The starting design was an antibody Fv modelled against the FKBP-type domain of bovine peptidyl-prolyl cis-trans isomerase FKBP2.

Target: GDVLHMHYTGKLEDGTEFDSSLPQNQPFVFSLGTGQVIKGWDQGLLGMCEGEKRKLVIPSELGYGERGAPPKIPGGATLVFEVELLKIE

Starting design: VH: EVQLVQSGAEVKKPGSSVKVSCKASGYTLRDYVTSWVRQAPGQGLEWMGVIDPLNDILNYAQKFQGRVTITADESTSTAYMELSSLRSEDTAVYYCARHSKEDPQLLAYWGQGTLVTVSS VL: NFMLTQPHSVSESPGKTVTISCTRSSGNSSFFSFQWYQQRPGSAPTTVIYEDTKRPSGVPDRFSGSIDSSSNSASLTISGLKTEDEADYYCQSSGLLLHIVVFGGGTKLTVL

A model of the two together, with the target as the first chain:
């Protein structure tokens, strides 16, 4: 339920970057544990402290599943996120 | 084939609630993502929320948070959207739309729309 | 969290070409694909472009979509304009991490 402010970079297993908050220097803001984001984020970000950096390796069942998010994320993809928690509200 | 048939038009008083149904046929409701979108007279399309029963996703647009409830009943193959504390500005046509499986960002199939009129 | 901005209206003569822009605001949104919908009065929207540039079966090839990554924008181009193309057009995109759908404000196309 806490509102988190994060920077992130998301890549496929082969290193292909599909998204990042860094180029626009605009933090990503969301409510944790409420289904606003993929399950891998809701689970993998639990217990983060302000200033903490974390690497998440998210299997497809906790990401975008068999459907993926085309064109950038194929079905069945494992996702690698590098994240930084900037602020908890 | 794939069809989304919505409940009929409703006239409501301010302060009341409305529950619009969306009967799915030609596919298994649980396996697909459904969005609700409304359109006030003369206005653009406004997304209200999404449900994906398979992946346990349920998210509402911030504007409707606290007033909208989206559910899906697999036994009757029917999705629902309930909007409470109605005001005159909630007068709109309400659509359900099923996302494509191959292209999940695409709202590929739309219901016929349900006019909800909120007046005193 | 992000917004999509479209011109309110565009007009052009039959046989000519029109381009409708859709610009994603700065923000924390992912760069997922753009979709375009056509809506005639009294009807639900129908798809004319998905995945930035693809046409569904039955949509004429005079409808084309494009993107410009440098300006974070998409365009719908309709060549050989016909009077039946007169409609409202909406761009749409989705958040990658935030499960949201965002529509542009819509563009009324008039074919004079």
């Amino acid at each position: 339920g806490d509102v988190l402010h994060m920077h992130y970079t998301g890549k496929l297993e082969d290193g292909t970057e599909f998204d990042s908050s860094l180029p626009q220097n605009q933090p990503f803001v969301f409510s944790l544990g409420t289904g606003q984001v993929i399950k891998g984020w809701d689970q993998g970000l639990l217990g983060m402290c302000e200033g903490e950096k974390r690497k998440l390796v998210i299997p497809s069942e906790l990401g975008y599943g068999e459907r993926g998010a085309p064109p950038k994320i194929p079905g069945g993809a494992t996702l690698v996120f590098e994240v930084e928690l900037l602020k908890i509200e | 084939e794939v069809q989304l048939v919505q409940s009929g038009a409703e006239v409501k008083k301010p302060g009341s609630s409305v529950k619009v149904s969306c009967k799915a046929s030609g596919y298994t409701l649980r396996d697909y993502v459904t969005s609700w979108v409304r359109q006030a007279p003369g206005q653009g399309l406004e997304w209200m929320g999404v449900i994906d029963p398979l992946n346990d996703i349920l998210n509402y647009a911030q504007k409707f948070q606290g007033r909208v409830t989206i559910t899906a009943d697999e036994s009757t193959s029917t999705a629902y959207m309930e909007l409470s504390s109605l005001r005159s500005e909630d007068t709109a046509v309400y659509y359900c739309a099923r996302h494509s499986k191959e292209d999940p960002q695409l709202l590929a199939y739309w219901g016929q729309g349900t006019l909800v009129t909120v007046s005193s | 969290n992000f917004m999509l901005t479209q011109p309110h209206s565009v007009s052009e003569s039959p046989g000519k070409t029109v381009t409708i822009s859709c610009t994603r605001s700065s923000g924390n949104s992912s760069f997922f694909s753009f979709q375009w919908y056509q809506q005639r009065p009294g009807s639900a929207p129908t798809t004319v472009i998905y995945e930035d540039t693809k046409r569904p079966s039955g949509v004429p090839d005079r409808f084309s979509g494009s993107i410009d990554s440098s300006s974070n924008s998409a365009s719908l181009t309709i060549s050989g304009l016909k009077t039946e193309d007169e409609a409202d057009y909406y761009c749409q995109s989705s958040g990658l991490l935030l499960h949201i759908v965002v529509f542009g404000g819509g563009t009324k196309l008039t074919v004079l």

The structures were computed, and every binding effect is a prediction from them, not a measurement. H: and L: mark the antibody's heavy and light chains, target residues have no prefix, and numbering is sequential along each chain.

In CDR-L3, L:Leu97 sat in a hydrophobic pocket lined by Tyr8, Phe28, Ile38, Trp41 and Phe81, with L:Leu96, L:Leu98 and L:His99 around it. CDR-H2 formed salt bridges from H:Asp52 to Arg67 and from H:Asp56 to Lys39. CDR-H3 lay against Arg67 and Pro70, and CDR-L1 reached Phe28 and Lys72. Each candidate was made from, and compared with, the best design so far, called the baseline.

## Candidate 1

L:N28I lowered predicted affinity and was dropped. In CDR-L1, L:Asn28 had rested against the target's Phe28. The mutant could not be placed reliably on the target, so its contacts offered no explanation.

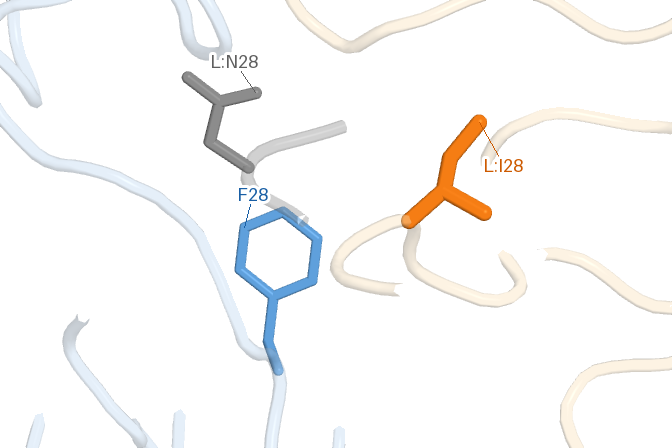
L:N28I near Phe28, with the old binder laid onto the new pose, the old side chain gray, the new one orange and the target blue. Throughout, dashed lines are the polar contacts of just the one model drawn; a bond that most other predictions lack is treated as absent in the text.

## Candidate 2

L:F32I + L:H99L left predicted affinity about the same and was not kept. Neither side chain at L:32 engaged the target consistently. L:Leu99 retained the main-chain hydrogen bond to Gln36 and the contacts with Val37 and Ile38, but lacked histidine's bond to the Ile38 backbone, which therefore seemed dispensable here.

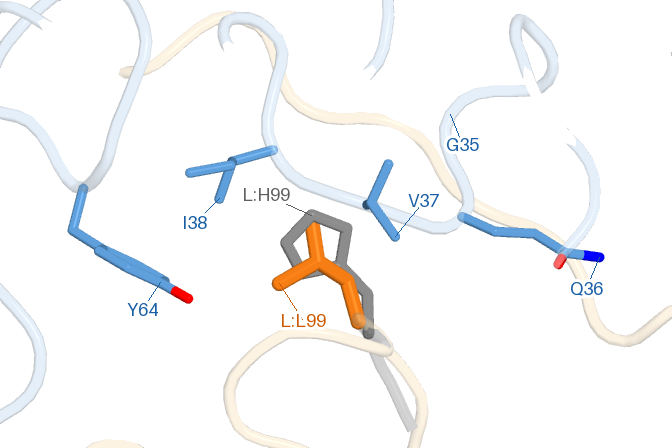
L:H99L beside Gln36, Val37, Ile38 and Tyr64.

## Candidate 3

L:S33E + L:L98I was computed to be neutral, and the baseline stood. The glutamate in CDR-L1 only grazed Pro71. L:Ile98 kept leucine's contact with Phe28 but not with Gln36. New hydrogen bonds from L:Asn28 to the target backbone may have offset the loss of contact between L:His99 and Ile38.

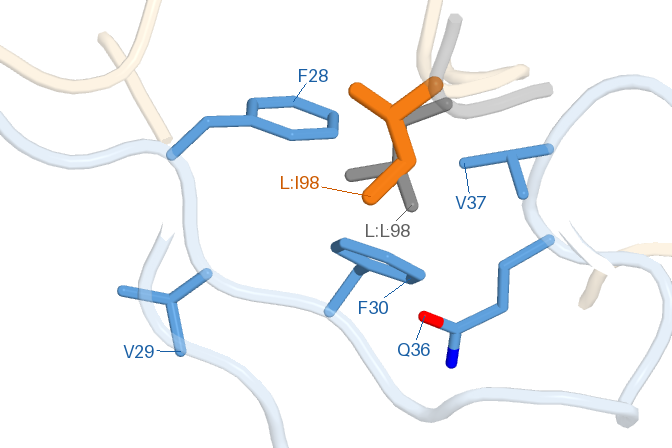
L:L98I with Phe28, Val29, Phe30, Gln36 and Val37.

## Candidate 4

With H:L58H + H:K101Y, the modelled interaction was essentially unchanged, and neither mutation was retained. Histidine, like leucine, only skimmed Thr34 and Gly35 from CDR-H2. In CDR-H3, tyrosine lay against Arg67 as lysine had, so the aromatic ring found no new partner.

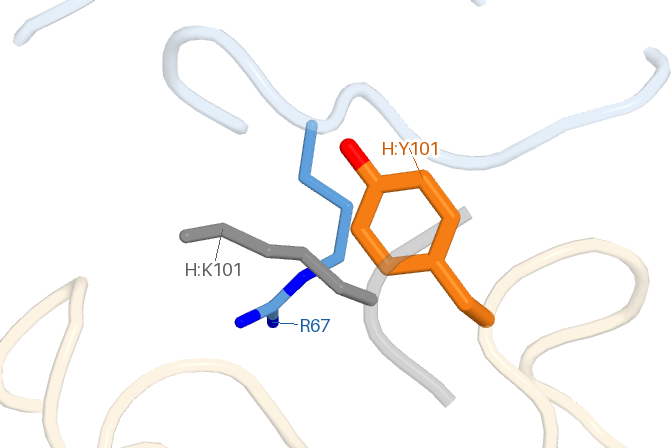
H:K101Y next to Arg67.

## Candidate 5

H:P104T gave a better predicted binder and became the baseline. The CDR-H3 proline had simply leaned on Pro70. Threonine contacted both Ala69 and Pro70 and hydrogen-bonded to the Pro70 backbone through its main chain and side chain. Proline has neither an amide hydrogen nor a hydroxyl, so supplying these groups probably helped.

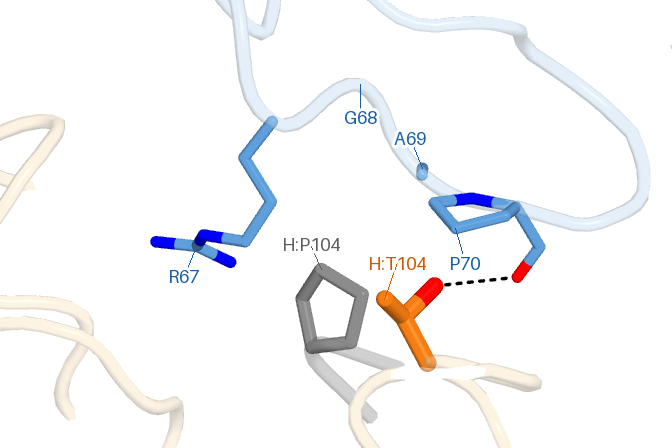
H:P104T along Arg67, Gly68, Ala69 and Pro70.

## Candidate 6

L:F31T made little difference to predicted affinity and was set aside. The CDR-L1 phenylalanine had touched Glu17 and Phe18, with its backbone bonded to Lys72, whereas threonine held no lasting contact. Neighbouring L:Phe32 now met Phe18, perhaps compensating.

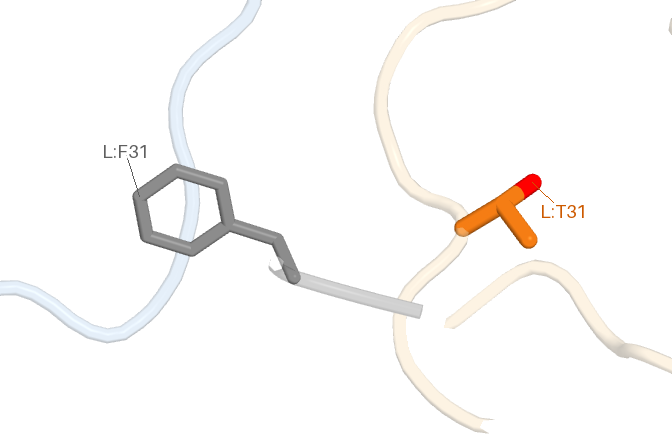
L:F31T, with the old binder laid onto the new pose.

## Candidate 7

H:V33Q was computed to be unfavorable and was discarded. Both residues at this CDR-H1 position made only marginal contact with Arg67. The cost may have been indirect, since H:Thr104 lost a hydrogen bond to Pro70 and H:Asp103 lost contact with Pro71.

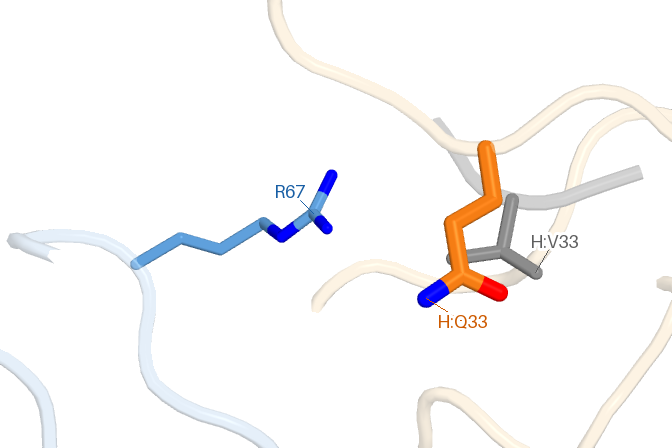
H:V33Q near Arg67.

## Candidate 8

L:F31S produced a comparable predicted binder, leaving the baseline in place. Serine kept the backbone bond to Lys72 and the contact with Phe18, and its hydroxyl bonded to the Phe18 backbone. Other contacts shifted in both directions. An aromatic ring again appeared unnecessary at this position.

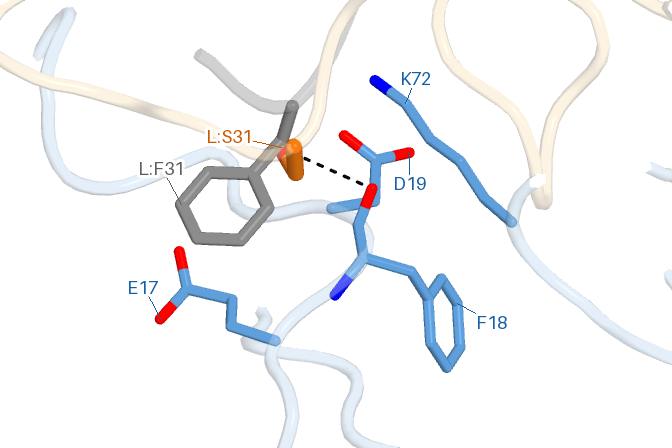
L:F31S among Glu17, Phe18, Asp19 and Lys72.

## Candidate 9

Predicted affinity held level with H:E102M, which was not adopted. Glutamate and methionine both stayed at the fringe of Pro70 and Pro71. This CDR-H3 side chain was probably too peripheral for the exchange of charge for hydrophobicity to matter.

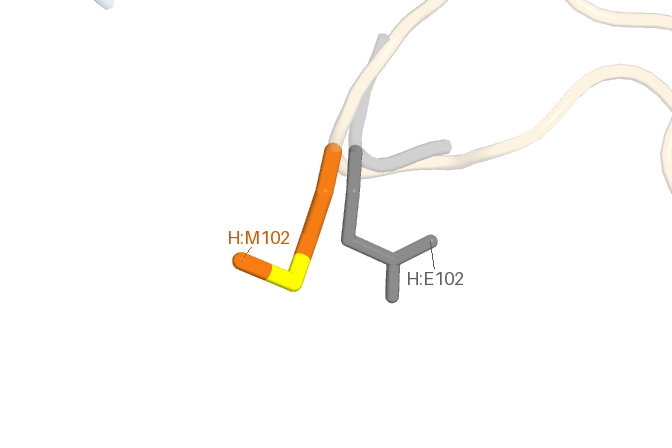
The H:E102M site in close-up.

## Candidate 10

L:E51Y neither strengthened nor weakened the modelled interaction appreciably, and the baseline remained. Both CDR-L2 side chains lay against Pro71. Aromatic rings often pair well with proline, but no net benefit appeared here, and H:Asp103 lost its own contact with Pro71.

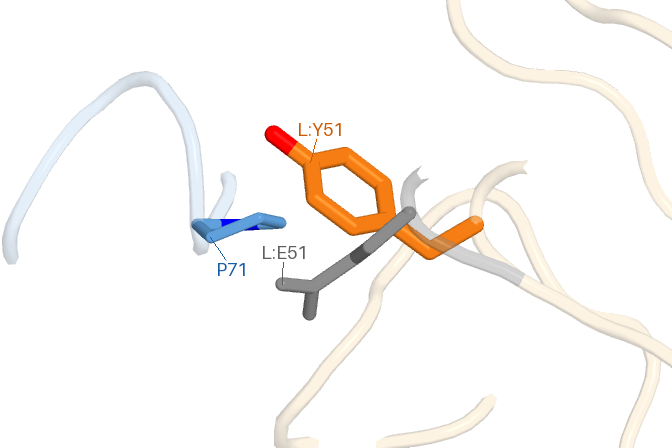
L:E51Y beside Pro71.

## Candidate 11

Predicted affinity was higher with H:K101E + L:F31T, and both mutations were carried forward. L:Thr31 replaced phenylalanine's contacts with a hydrogen bond to the Phe18 backbone. H:Glu101, like the lysine before it, merely brushed Pro70.

Because L:F31T alone had been neutral on the same baseline, the gain pointed to H:K101E, by itself or in combination. An acid may suit the surroundings of Arg67 better than a base, although no new salt bridge appeared to support this.

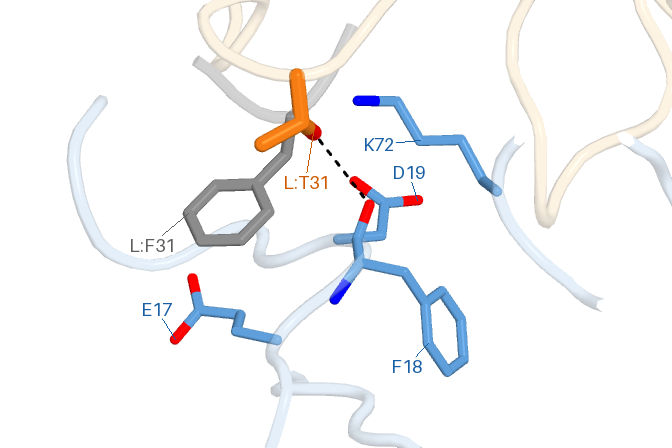
L:F31T with Glu17, Phe18, Asp19 and Lys72.

## Candidate 12

L:G95E + L:L98T made the modelled interaction much stronger and set a new baseline. L:Gly95 had had no regular partner, and glutamate only just reached Phe28. L:Thr98 lay against Phe28, as leucine had.

The clearer changes were in CDR-H2, where H:Ile57 gained contacts with Val37 and Tyr64 and H:Asn59 bonded to the Gln36 backbone. Replacing a flexible glycine and a bulky leucine may have reshaped CDR-L3 and let the heavy chain settle closer. Neither mutation could be credited separately.

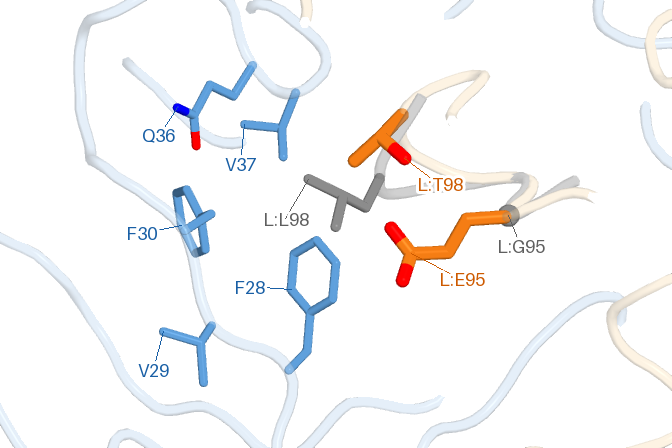
L:G95E + L:L98T near Phe28, Val29, Phe30, Gln36 and Val37.

## Candidate 13

H:I57L was computed to be about neutral and was not kept. Leucine covered the same patch of Val37, Ile38 and Tyr64 as isoleucine, suggesting that this hydrophobic surface accepted either branching pattern.

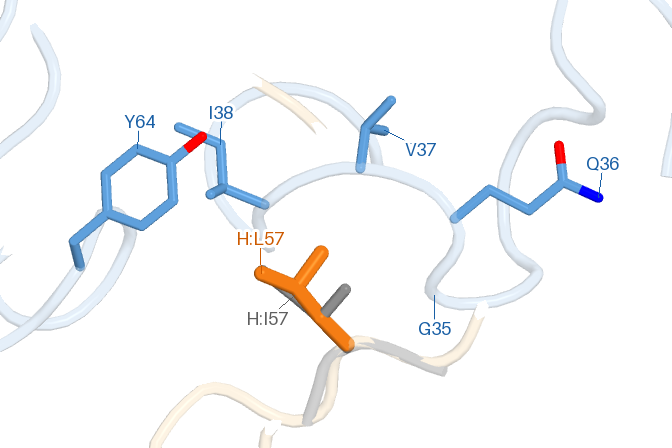
H:I57L against Val37, Ile38 and Tyr64.

## Candidate 14

L:T31R left predicted affinity much as it was, so threonine stayed. Its contact with Asp19 gave way to glancing approaches to Glu17, Asp19, Pro23 and Lys72. Despite the nearby acids, arginine formed no salt bridge.

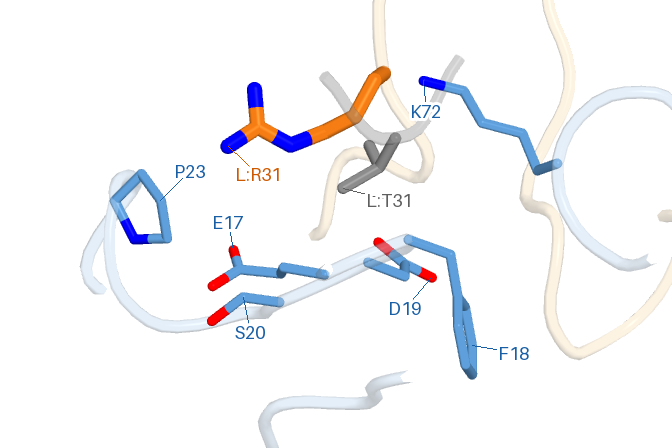
L:T31R near Glu17, Asp19, Pro23 and Lys72.

## Candidate 15

L:T31K + L:H99D was a poorer predicted binder and was rejected. Lysine extended threonine's contact with Asp19 to Phe18 and Glu17, forming a salt bridge with the latter. Aspartate, however, lost histidine's contact with Tyr64. H:Ile57 also left Tyr64, and H:Asn55 lost its bonds to the Tyr64 and Gly65 backbone. A carboxylate beside this hydrophobic patch was a plausible cause, though it was not tested alone.

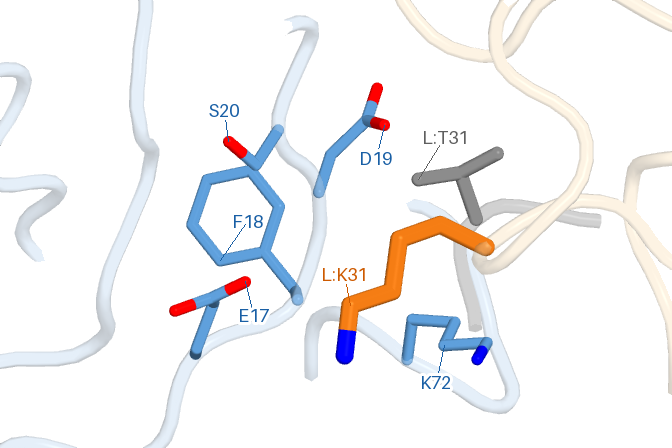
L:T31K with Glu17, Phe18 and Asp19.

## Candidate 16

H:D103S was computed to be slightly favorable and joined the baseline. Aspartate had rested on Pro71, while the smaller, uncharged serine hardly reached Pro70 or Pro71. These local contacts did not explain the gain. It may have arisen in CDR-L1, where L:Ser29 and L:Ser30 formed hydrogen bonds to Asp19.

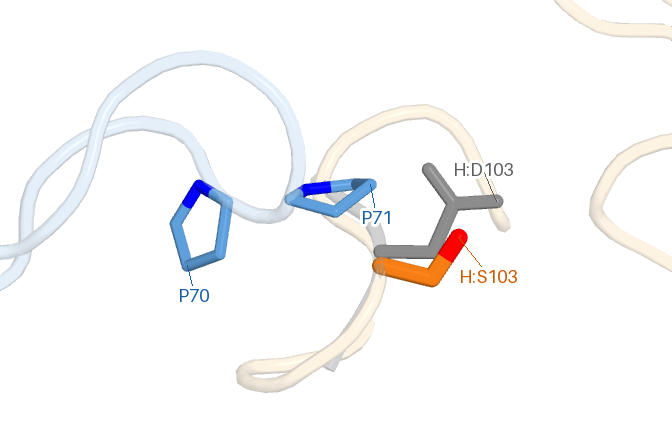
H:D103S near Pro70 and Pro71.

## Candidate 17

Predicted affinity was far lower with H:N59T, which was discarded. Asparagine had lain against Gln36 and bonded to its backbone, whereas the shorter threonine scarcely met Gly35 or Gln36. H:Ile57 also lost Val37 and Ile38, and H:Asn55 its bond to Gly65. The amide thus seemed to help hold CDR-H2 in place.

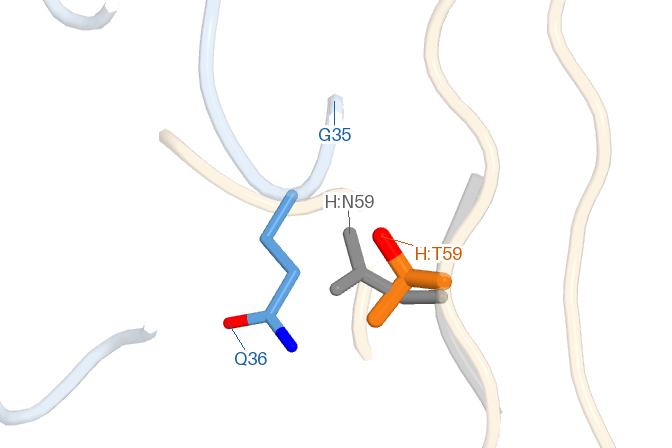
H:N59T beside Gly35 and Gln36.

## Candidate 18

The modelled interaction became much weaker with H:N59Y + L:S26I, and the baseline was retained. Tyrosine still contacted Gln36 but bonded to the backbone of Val29 instead, and H:Ile57 lost Tyr64. In CDR-L1, isoleucine made fuller contact with Gln24 and Gln26 than serine had. The mutations were not separated, but the loss of the Gln36 hydrogen bond echoed H:N59T.

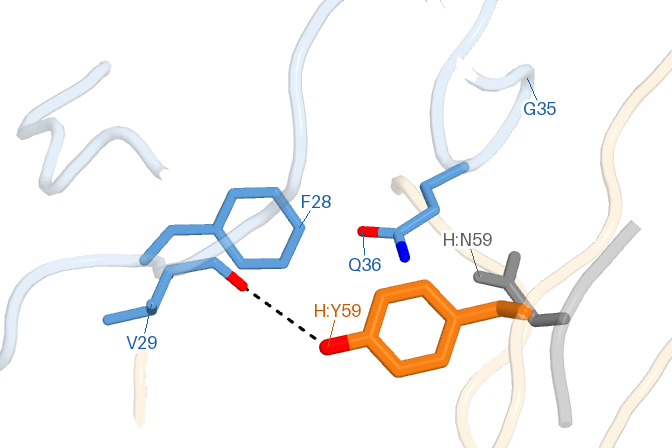
H:N59Y with Phe28, Val29, Gly35 and Gln36.

## Candidate 19

H:S103N + L:N28S gave a similar predicted binder and was not adopted. H:Asn103 reached Pro71 more fully than serine had, while L:Glu51 lost that contact. L:Ser28 preserved asparagine's contact with Phe28 and added a hydrogen bond to the Pro27 backbone. Gains and losses apparently balanced.

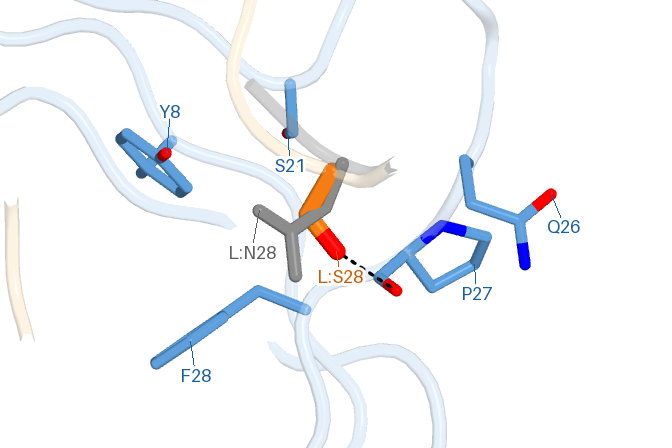
L:N28S near Tyr8, Ser21, Gln26, Pro27 and Phe28.

## Final design

Candidate 16 ranked best overall and was a far better predicted binder than the starting design, with a confidently modelled interface. It carried H:K101E + H:D103S + H:P104T + L:F31T + L:G95E + L:L98T.

Final design: VH: EVQLVQSGAEVKKPGSSVKVSCKASGYTLRDYVTSWVRQAPGQGLEWMGVIDPLNDILNYAQKFQGRVTITADESTSTAYMELSSLRSEDTAVYYCARHSEESTQLLAYWGQGTLVTVSS VL: NFMLTQPHSVSESPGKTVTISCTRSSGNSSTFSFQWYQQRPGSAPTTVIYEDTKRPSGVPDRFSGSIDSSSNSASLTISGLKTEDEADYYCQSSELLTHIVVFGGGTKLTVL

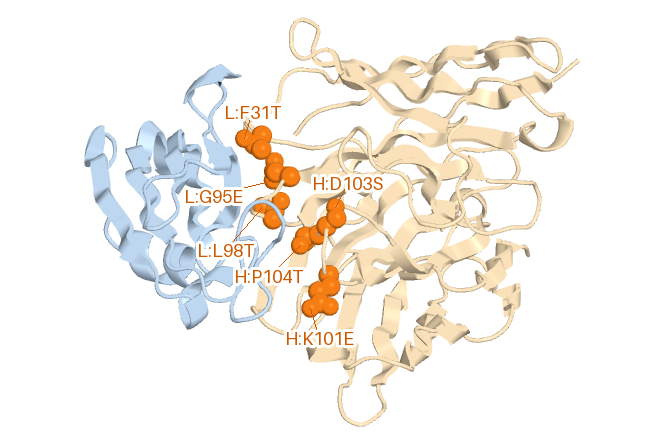
The final complex, with the target pale blue, the binder pale orange and side chains that differ from the start as orange spheres.

## What the predictions favored

The favored design filled the target's aromatic pocket with L:Leu97 and paired H:Asp52 and H:Asp56 with Arg67 and Lys39. These positions were never varied, so their importance was inferred from contacts alone. In CDR-H2, the predictions favored asparagine at H:59, bonded to the Gln36 backbone, and accepted isoleucine or leucine at H:57 against Val37, Ile38 and Tyr64.

They also favored threonine at H:104 for hydrogen bonding to the Pro70 backbone, L:Glu95 together with L:Thr98 beside Phe28, H:Glu101 together with L:Thr31 and, slightly, serine at H:103. Positions L:31, L:51 and H:102 tolerated quite different side chains.

The models argued against replacing H:Asn59, against glutamine at H:33 or isoleucine at L:28 and, less certainly, against aspartate at L:99. Extra bulk or positive charge at the rim brought no predicted gain. Overall, the predictions favored a hydrophobic side chain in the pocket, surrounded by polar residues of the right length to hydrogen-bond to the target's backbone.